# Side chain by side chain: a minibinder for a pyridoxamine 5'-phosphate oxidase domain protein

The starting design was a 63-residue minibinder that rested on its target through an early loop, its first strand and its first helix. The target was a pyridoxamine 5'-phosphate oxidase N-terminal domain-containing protein from Micromonosporaceae.

Target sequence: MATWTAFAAATPWLASSIRALLHQYGPGMGYLATVRADGGPRVHPVSPIVTDEGLYCFVIDSPKRRDLERDGRYALHAFPAEDSDVEAYVSGRAHPVTSIATVERLVRLHRAAPTVDWRLYELTVESALLHRHEAGAYPTTWRDTSADRNGPTHDSRPRKPFLQLVAA

Starting design: LESGPVFSEPEATDFYINYIGDKEKFRKFVKEHFPDKVEERDGDFYQTAEVLGRIIDAYYESQ

Predicted structure:
């Protein structure tokens, strides 16, 4: 699984585009999907934090935190763009942050109240998508290939025909 | 300036983790200091997450 930093290094344009959508209103705004105890989905608003070091989310005492404590699988969809038909999401696994220095830095940045029962999670990236809903446009996708152990490239082999990528 | 989707203050606390805890105390603070910045519906205040976040930050700093 890739950190946000590794994801951004692998695909700078896609990562910067998703970061911009997540922060289009300044503070992070998106919808986080988690996995309930019965395996069903849960979706709720969150304020993700994209930094040079990673993608993070403070999670208060809530059903979604119980979900993440049990099963770290998540998907994060950016809030709809106000003036364009752009969608974007990432998916992967959420992990509790154990670095005290990282927690203290993000507490200051996000103004996390010390009296609130929160936990800081880092969201690693296994897949990402950005889609401009223009005629003939295909989504831009990325997948972490570290779980794909075949010797050739990860299977981001070109989908034919590739010329449709610019039909906007 | 106040662009973006509108949320209740509970929804905004998922965006801003300056969780207020005491709803009645918060409501009193908002009515005293920011009465024209929010719409009240069913006991909750509504505004964009950014504006609610600023109000919540002001409330937290006042404590």
């Amino acid at each position: 699984m890739a950190t946000w930093t590794a994801f951004a290094a692998a695909t700078p344009w896609l990562a910067s585009s998703i970061r911009a959508l997540l922060h289009q209103y300044g503070p992070g705004m998106g919808y986080l999907a988690t996995v309930r105890a019965d395996g069903g989905p849960r979706v709720h608003p969150v304020s993700p934090i994209v930094t040079d070091e990673g993608l993070y989310c403070f999670v208060i005492d809530s059903p979604k935190r119980r979900d993440l404590e049990r099963d770290g699988r998540y998907a994060l969809h950016a809030f709809p763009a106000e003036d364009s038909d752009v969608e974007a999401y990432v998916s992967g696994r959420a992990h509790p942050v154990t670095s005290i220095a990282t927690v203290e830095r993000l507490v200051r940045l996000h103004r996390a109240a010390p009296t609130v029962d929160w936990r800081l999670y880092e969201l690693t990236v296994e897949s990402a998508l950005l889609h401009r809903h223009e005629a003939g446009a295909y989504p831009t996708t990325w997948r972490d290939t570290s779980a794909d152990r075949n010797g050739p490239t990860h299977d981001s082999r070109p989908r034919k025909p590739f010329l449709q990528l610019v039909a906007a | 300036l106040e662009s973006g989707p509108v949320f209740s203050e509970p929804e905004a606390t998922d965006f801003y983790i300056n969780y207020i805890g005491d709803k009645e105390k918060f409501r009193k603070f908002v009515k005293e200091h920011f009465p024209d910045k929010v719409e009240e519906r069913d006991g909750d205040f509504y505004q964009t997450a950014e504006v609610l976040g600023r109000i919540i930050d002001a409330y937290y700093e006042s404590q």

The binder's loop residue Pro5 and strand residue Phe7 both leaned on the target's Phe79, and Phe7 also reached Met29. From helix 1, Phe15 covered target Met29, Pro45 and Val46, Tyr16 met target Pro27, and Ile17 met target Ile60.

All structures and outcomes here were computed, not measured. Each trial mutated the best design so far, called the template.

## 1. p.Asn18Leu

The mutation p.Asn18Leu was predicted to bind far better. On helix 1, asparagine had only grazed the target loop around Ala112. Leucine settled against target Phe58, Ile60, Ala112 and Trp118, with a hydrogen bond joining its backbone to that of Ala113. This greasy pocket probably suited a hydrocarbon better than a polar amide. Binder Ser3 and Gly4 also gained hydrogen bonds to target Tyr25. The variant became the template.

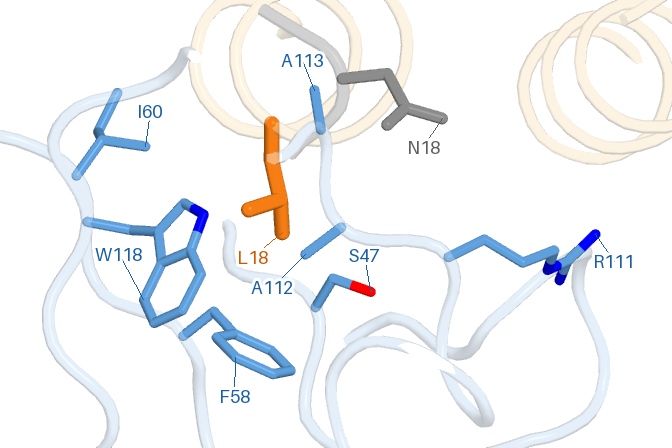
The p.Asn18Leu site, with the old side chain gray, the new one orange, and target residues including Phe58, Ile60 and Trp118 blue. Only one of the repeated predictions is pictured each time, with dashes for its possible hydrogen bonds; only those that persist from model to model count as bonds in the text.

## 2. p.Phe15Thr and p.Ala49Trp

Together, p.Phe15Thr and p.Ala49Trp were strongly disfavored by the calculation. Binder Phe15 had covered target Met29 and Pro45 through Ser47, while Ala49, on helix 3, sat against target Tyr25 and Phe79. The variant could not be placed reliably. Lost hydrophobic surface, crowding by tryptophan, or both may have been responsible.

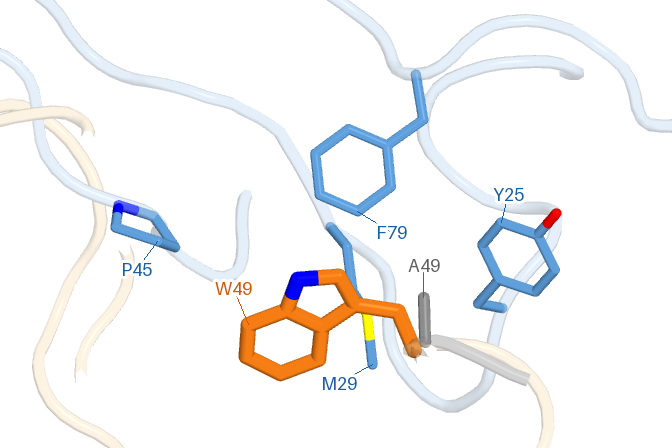
The p.Ala49Trp mutation laid onto the template's pose, near target Tyr25 and Phe79.

## 3. p.Glu50Arg

Predicted binding was essentially unchanged by p.Glu50Arg. On helix 3, arginine turned a like-charge encounter with target Glu82 into a salt bridge and still lay against Tyr25. However, binder Ser3 and Gly4 lost their hold on that same patch, perhaps cancelling the gain. The template kept glutamate.

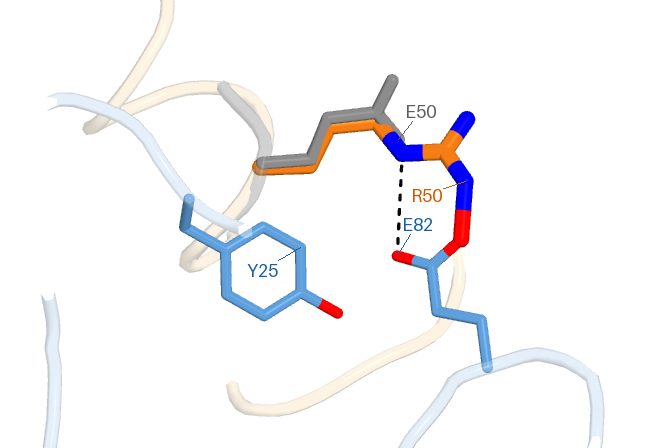
The p.Glu50Arg site beside target Tyr25 and Glu82.

## 4. p.Tyr19His

On this template, p.Tyr19His was expected to hurt badly. The helix 1 tyrosine had touched target Pro27, Ser47, His110 and Arg111, hydrogen bonding to Ser47 and His110. The shorter histidine bonded to the backbone of His110 and Arg111 but let go of Pro27 and Ser47, which may explain the cost. Binder Ser3 also lost its bond to target Tyr25.

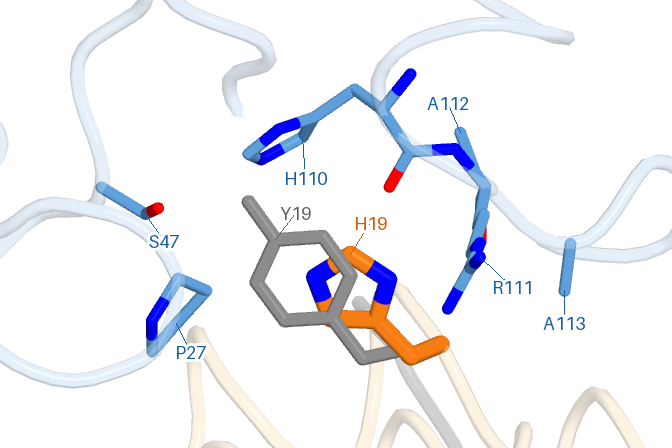
The p.Tyr19His site among target Pro27, Ser47, His110 and Arg111.

## 5. p.Phe7Tyr and p.Asp57Gly

The predicted effect of p.Phe7Tyr with p.Asp57Gly was strongly negative. Binder Phe7 had nestled among target Met29, Pro45 and Phe79, and Asp57 had formed a salt bridge with target Arg111. No trustworthy pose emerged. The pair added a hydroxyl at a nonpolar contact and swapped a charge in helix 3 for flexible glycine, and either could have mattered.

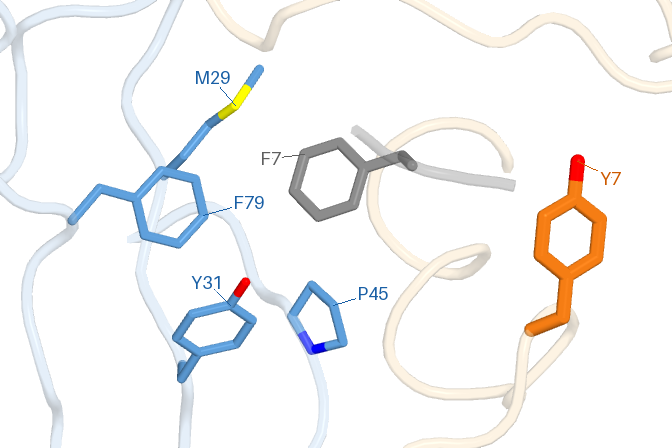
The p.Phe7Tyr mutation overlaid on the template's pose, with target Met29, Tyr31, Pro45 and Phe79.

## 6. p.Phe7Leu and p.Ala49Pro

Combining p.Phe7Leu and p.Ala49Pro was computed to be highly unfavorable. Both original residues had touched target Phe79, and the variant's placement was uncertain. Proline tends to disrupt helices, making helix 3 a plausible casualty, but this trial did not separate the mutations.

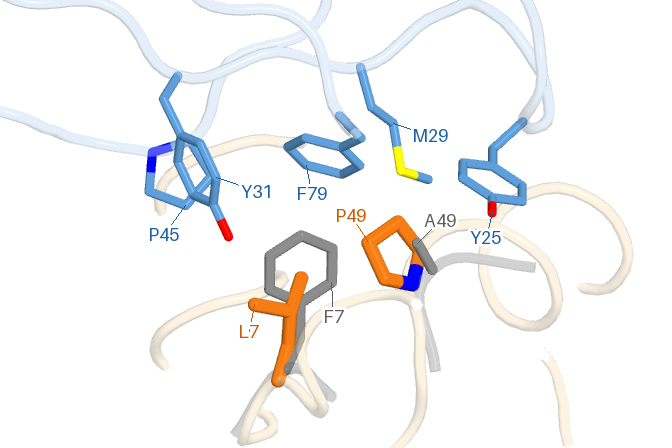
Both p.Ala49Pro and p.Phe7Leu laid onto the template's pose, near target Tyr25, Pro45 and Phe79.

## 7. p.Thr13Phe

The calculation was indifferent to p.Thr13Phe, which was not kept. On helix 1, phenylalanine made fuller contact with target Ile60 than threonine had, while binder Asp14 and Asp57 picked up target His44 and Gly26, respectively. Extra contact did not guarantee a better prediction.

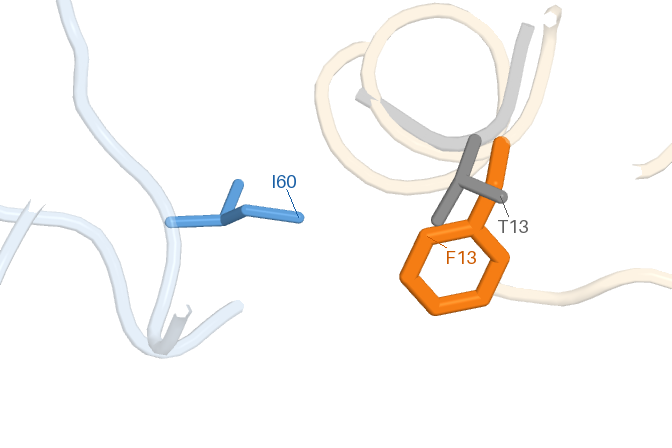
The p.Thr13Phe site next to target Ile60.

## 8. p.Ser3Val

With p.Ser3Val, the design was predicted to bind far worse. The loop serine had hydrogen bonded to target Tyr25 and touched Glu82, and the variant had no dependable pose. Valine lacks the hydroxyl, but those contacts had vanished without net harm in trial 3, so they did not explain this drop.

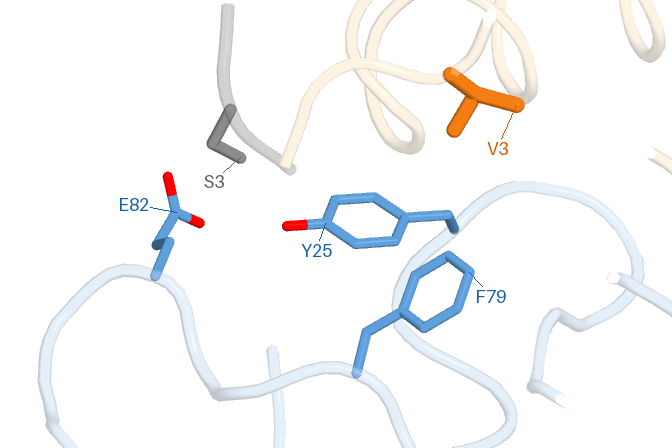
The p.Ser3Val mutation overlaid on the template's pose, beside target Tyr25, Phe79 and Glu82.

## 9. p.Glu11Ser

The calculation heavily disfavored p.Glu11Ser. This helix 1 glutamate had merely brushed target His44 and Pro45, yet the variant could not be positioned with confidence. The contacts offered no explanation, though serine may have weakened the helix.

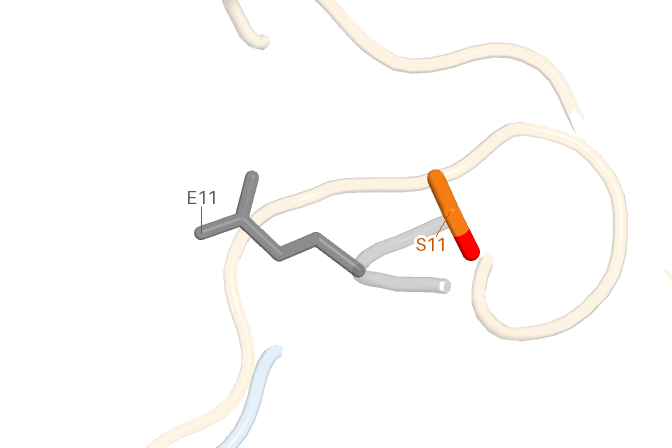
The p.Glu11Ser site, with no target residue close enough to draw.

## 10. p.Phe15Leu

The predicted effect of p.Phe15Leu was about neutral. Leucine gave up target Met29 but held the strand from Pro45 to Ser47, suggesting that an aromatic ring was dispensable here. Binder Ser3 lost its bond to target Tyr25. The template stayed as it was.

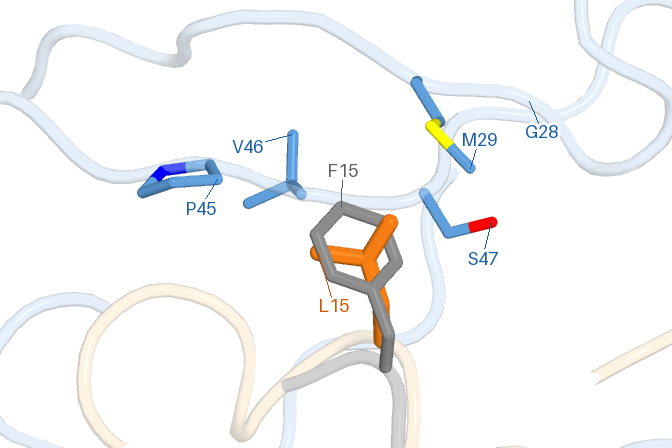
The p.Phe15Leu site with target Met29, Pro45, Val46 and Ser47.

## 11. p.Glu50Arg and p.Tyr60His

Paired, p.Glu50Arg and p.Tyr60His were expected to help, and both entered the template. Arginine again bridged to target Glu82 as the binder's Ser3 and Gly4 contacts fell away, and now also bonded to the backbone of target Gln24. Farther along helix 3, His60 lay against target Arg111 as tyrosine had, adding a hydrogen bond from its own backbone. Since arginine alone had been neutral, the gain seemed to require His60, by itself or in combination.

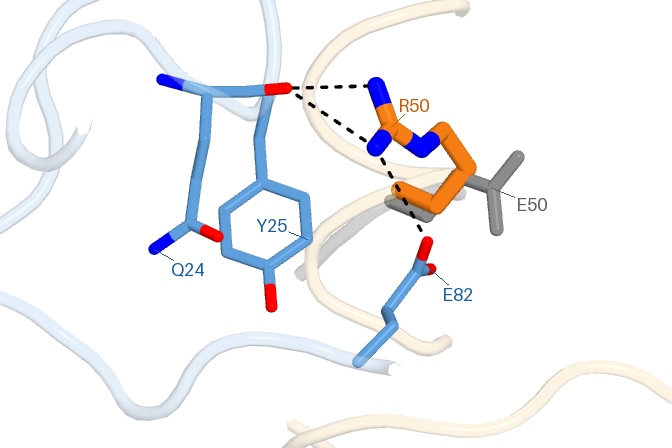
The p.Glu50Arg site with target Gln24, Tyr25 and Glu82.

## 12. p.Leu18Arg and p.Arg50Leu

A variant carrying p.Leu18Arg and p.Arg50Leu was predicted to bind much worse. It yielded no reliable pose. One mutation put a charge where leucine had met target Phe58, Ala112 and Trp118, and the other removed the partner of target Glu82 and Gln24. Either mismatch could have done the damage.

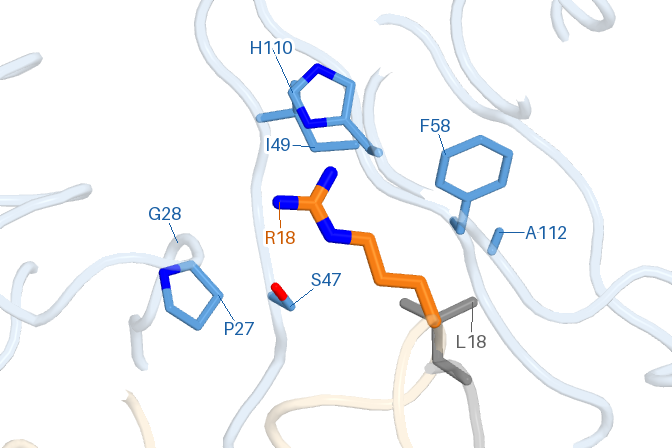
The p.Leu18Arg mutation laid onto the template's pose, near target Ser47, Phe58, His110 and Ala112.

## 13. p.Phe7Tyr

Alone, p.Phe7Tyr was computed to be unfavorable. Tyrosine hydrogen bonded to target Tyr31 and kept Phe79, but left Met29 and Pro45. Binder Pro5 also slipped off target Phe79, and Arg50 lost its bond to target Gln24. The new polar contact apparently did not repay these losses.

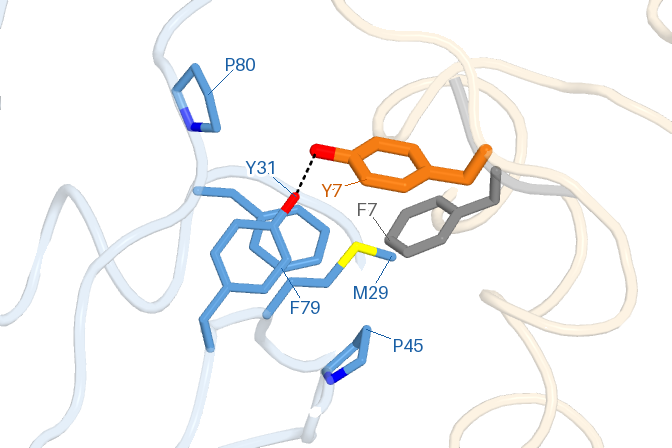
The p.Phe7Tyr site among target Met29, Tyr31, Pro45 and Phe79.

## 14. p.Glu11Tyr and p.Phe15Tyr

The pair p.Glu11Tyr and p.Phe15Tyr was expected to hurt. Binder Tyr11 pressed on target Pro45, while Tyr15 kept phenylalanine's partners and added target Phe79 and a bond to the Val46 backbone. Among other shifts, binder Phe7 lost target Pro45 and Ala49 lost target Phe79. The larger side chains may have displaced their neighbors, though neither was tested alone.

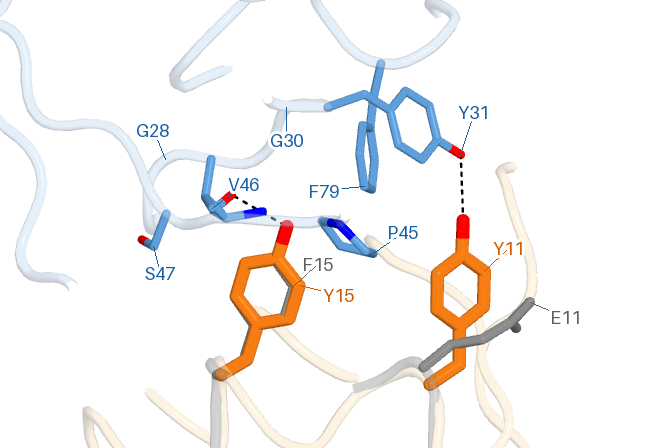
Both p.Phe15Tyr and p.Glu11Tyr, with target Pro45, Val46, Ser47 and Phe79.

## 15. p.Pro5Val and p.Asp57Gln

For p.Pro5Val with p.Asp57Gln, the predicted effect was negative. Valine retained proline's contacts with target Phe79 and Pro80, and position 57 only skimmed the target loop at Gly26 before and after. Binder Arg50 lost its bond to target Gln24, but these small changes gave no clear explanation.

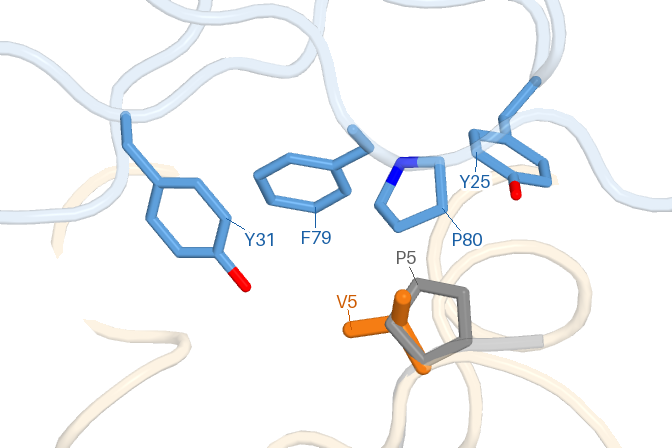
The p.Pro5Val site near target Tyr25, Phe79 and Pro80.

## 16. p.Phe15Ile and p.Tyr19His

The calculation favored p.Phe15Ile with p.Tyr19His, and both were carried forward. Isoleucine held the target strand from Pro45 to Ser47, trading Met29 for Phe79. Histidine gave up target Pro27 but kept tyrosine's hydrogen bond to Ser47, while touching His110 and bonding to its backbone. Binder Phe7 also gained target Tyr31.

In trial 4, the same histidine had missed Ser47. Its new surroundings, whether Ile15 or the helix 3 mutations, may have let it span both sites.

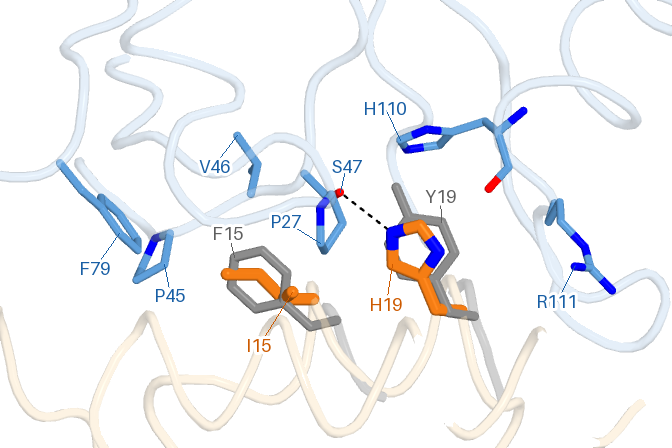
Both p.Phe15Ile and p.Tyr19His, with target Pro45, Ser47, Phe79 and His110.

## 17. p.Gln63Ser

Little predicted difference came from p.Gln63Ser, and it was not retained. At the binder's C terminus, both side chains made only glancing contact with target Arg111, consistent with a peripheral role.

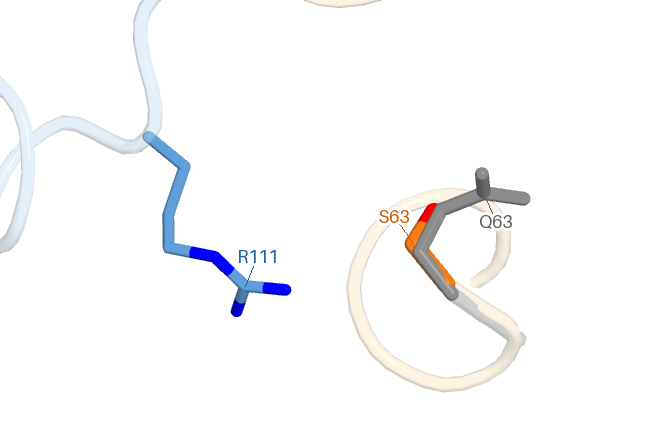
The p.Gln63Ser site beside target Arg111.

## 18. p.Phe7Leu

By itself, p.Phe7Leu was predicted to bind better, and it joined the template. Leucine kept target Pro45 and Phe79 but dropped Tyr31, while binder Ile15 lost target Phe79. A smaller nonpolar residue may have fitted more comfortably, although the contacts alone did not explain the gain. The result also cast more suspicion on proline in trial 6, albeit on a different template.

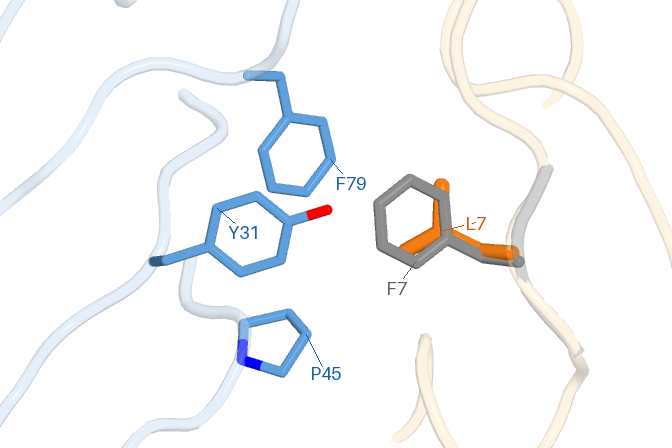
The p.Phe7Leu site with target Tyr31, Pro45 and Phe79.

## The final design

The best design came from trial 18 and carried p.Phe7Leu, p.Phe15Ile, p.Asn18Leu, p.Tyr19His, p.Glu50Arg and p.Tyr60His. It was predicted to bind far better than the start, with a confidently modelled interface.

Final sequence: LESGPVLSEPEATDIYILHIGDKEKFRKFVKEHFPDKVEERDGDFYQTARVLGRIIDAYHESQ

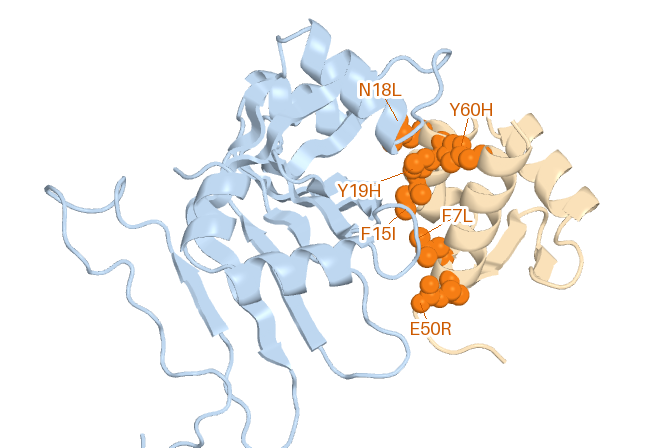
The final complex, with the target pale blue, the binder pale orange and side chains that differ from the start as orange spheres.

## What this target wants

The predictions favored a hydrophobic center of moderately sized side chains. The clearest case was binder Leu18, against target Phe58, Ala112 and Trp118. Leucine did best at position 7, against target Pro45 and Phe79, while position 15 accepted phenylalanine, leucine or isoleucine along the target's Pro45 to Ser47 strand. Binder Pro5 and Ala49 covered target Tyr25 and Phe79, with binder Ile17, Leu52 and Ile56 extending the nonpolar surface.

Around that center, the predictions favored matched polar partners: a residue at 19 able to hydrogen bond to target Ser47, and Arg50 facing target Glu82 together with His60 against target Arg111. Binder Asp14 formed a salt bridge with target Lys64, though it was never varied.

The calculation disfavored tyrosine at 7, valine at 3 and serine at 11. Paired mutations also suggested, less firmly, avoiding charge at 18, threonine or tyrosine at 15, and bulk or proline at 49. Histidine at 19 was favored only in combination, so it needs to be judged alongside its neighbors.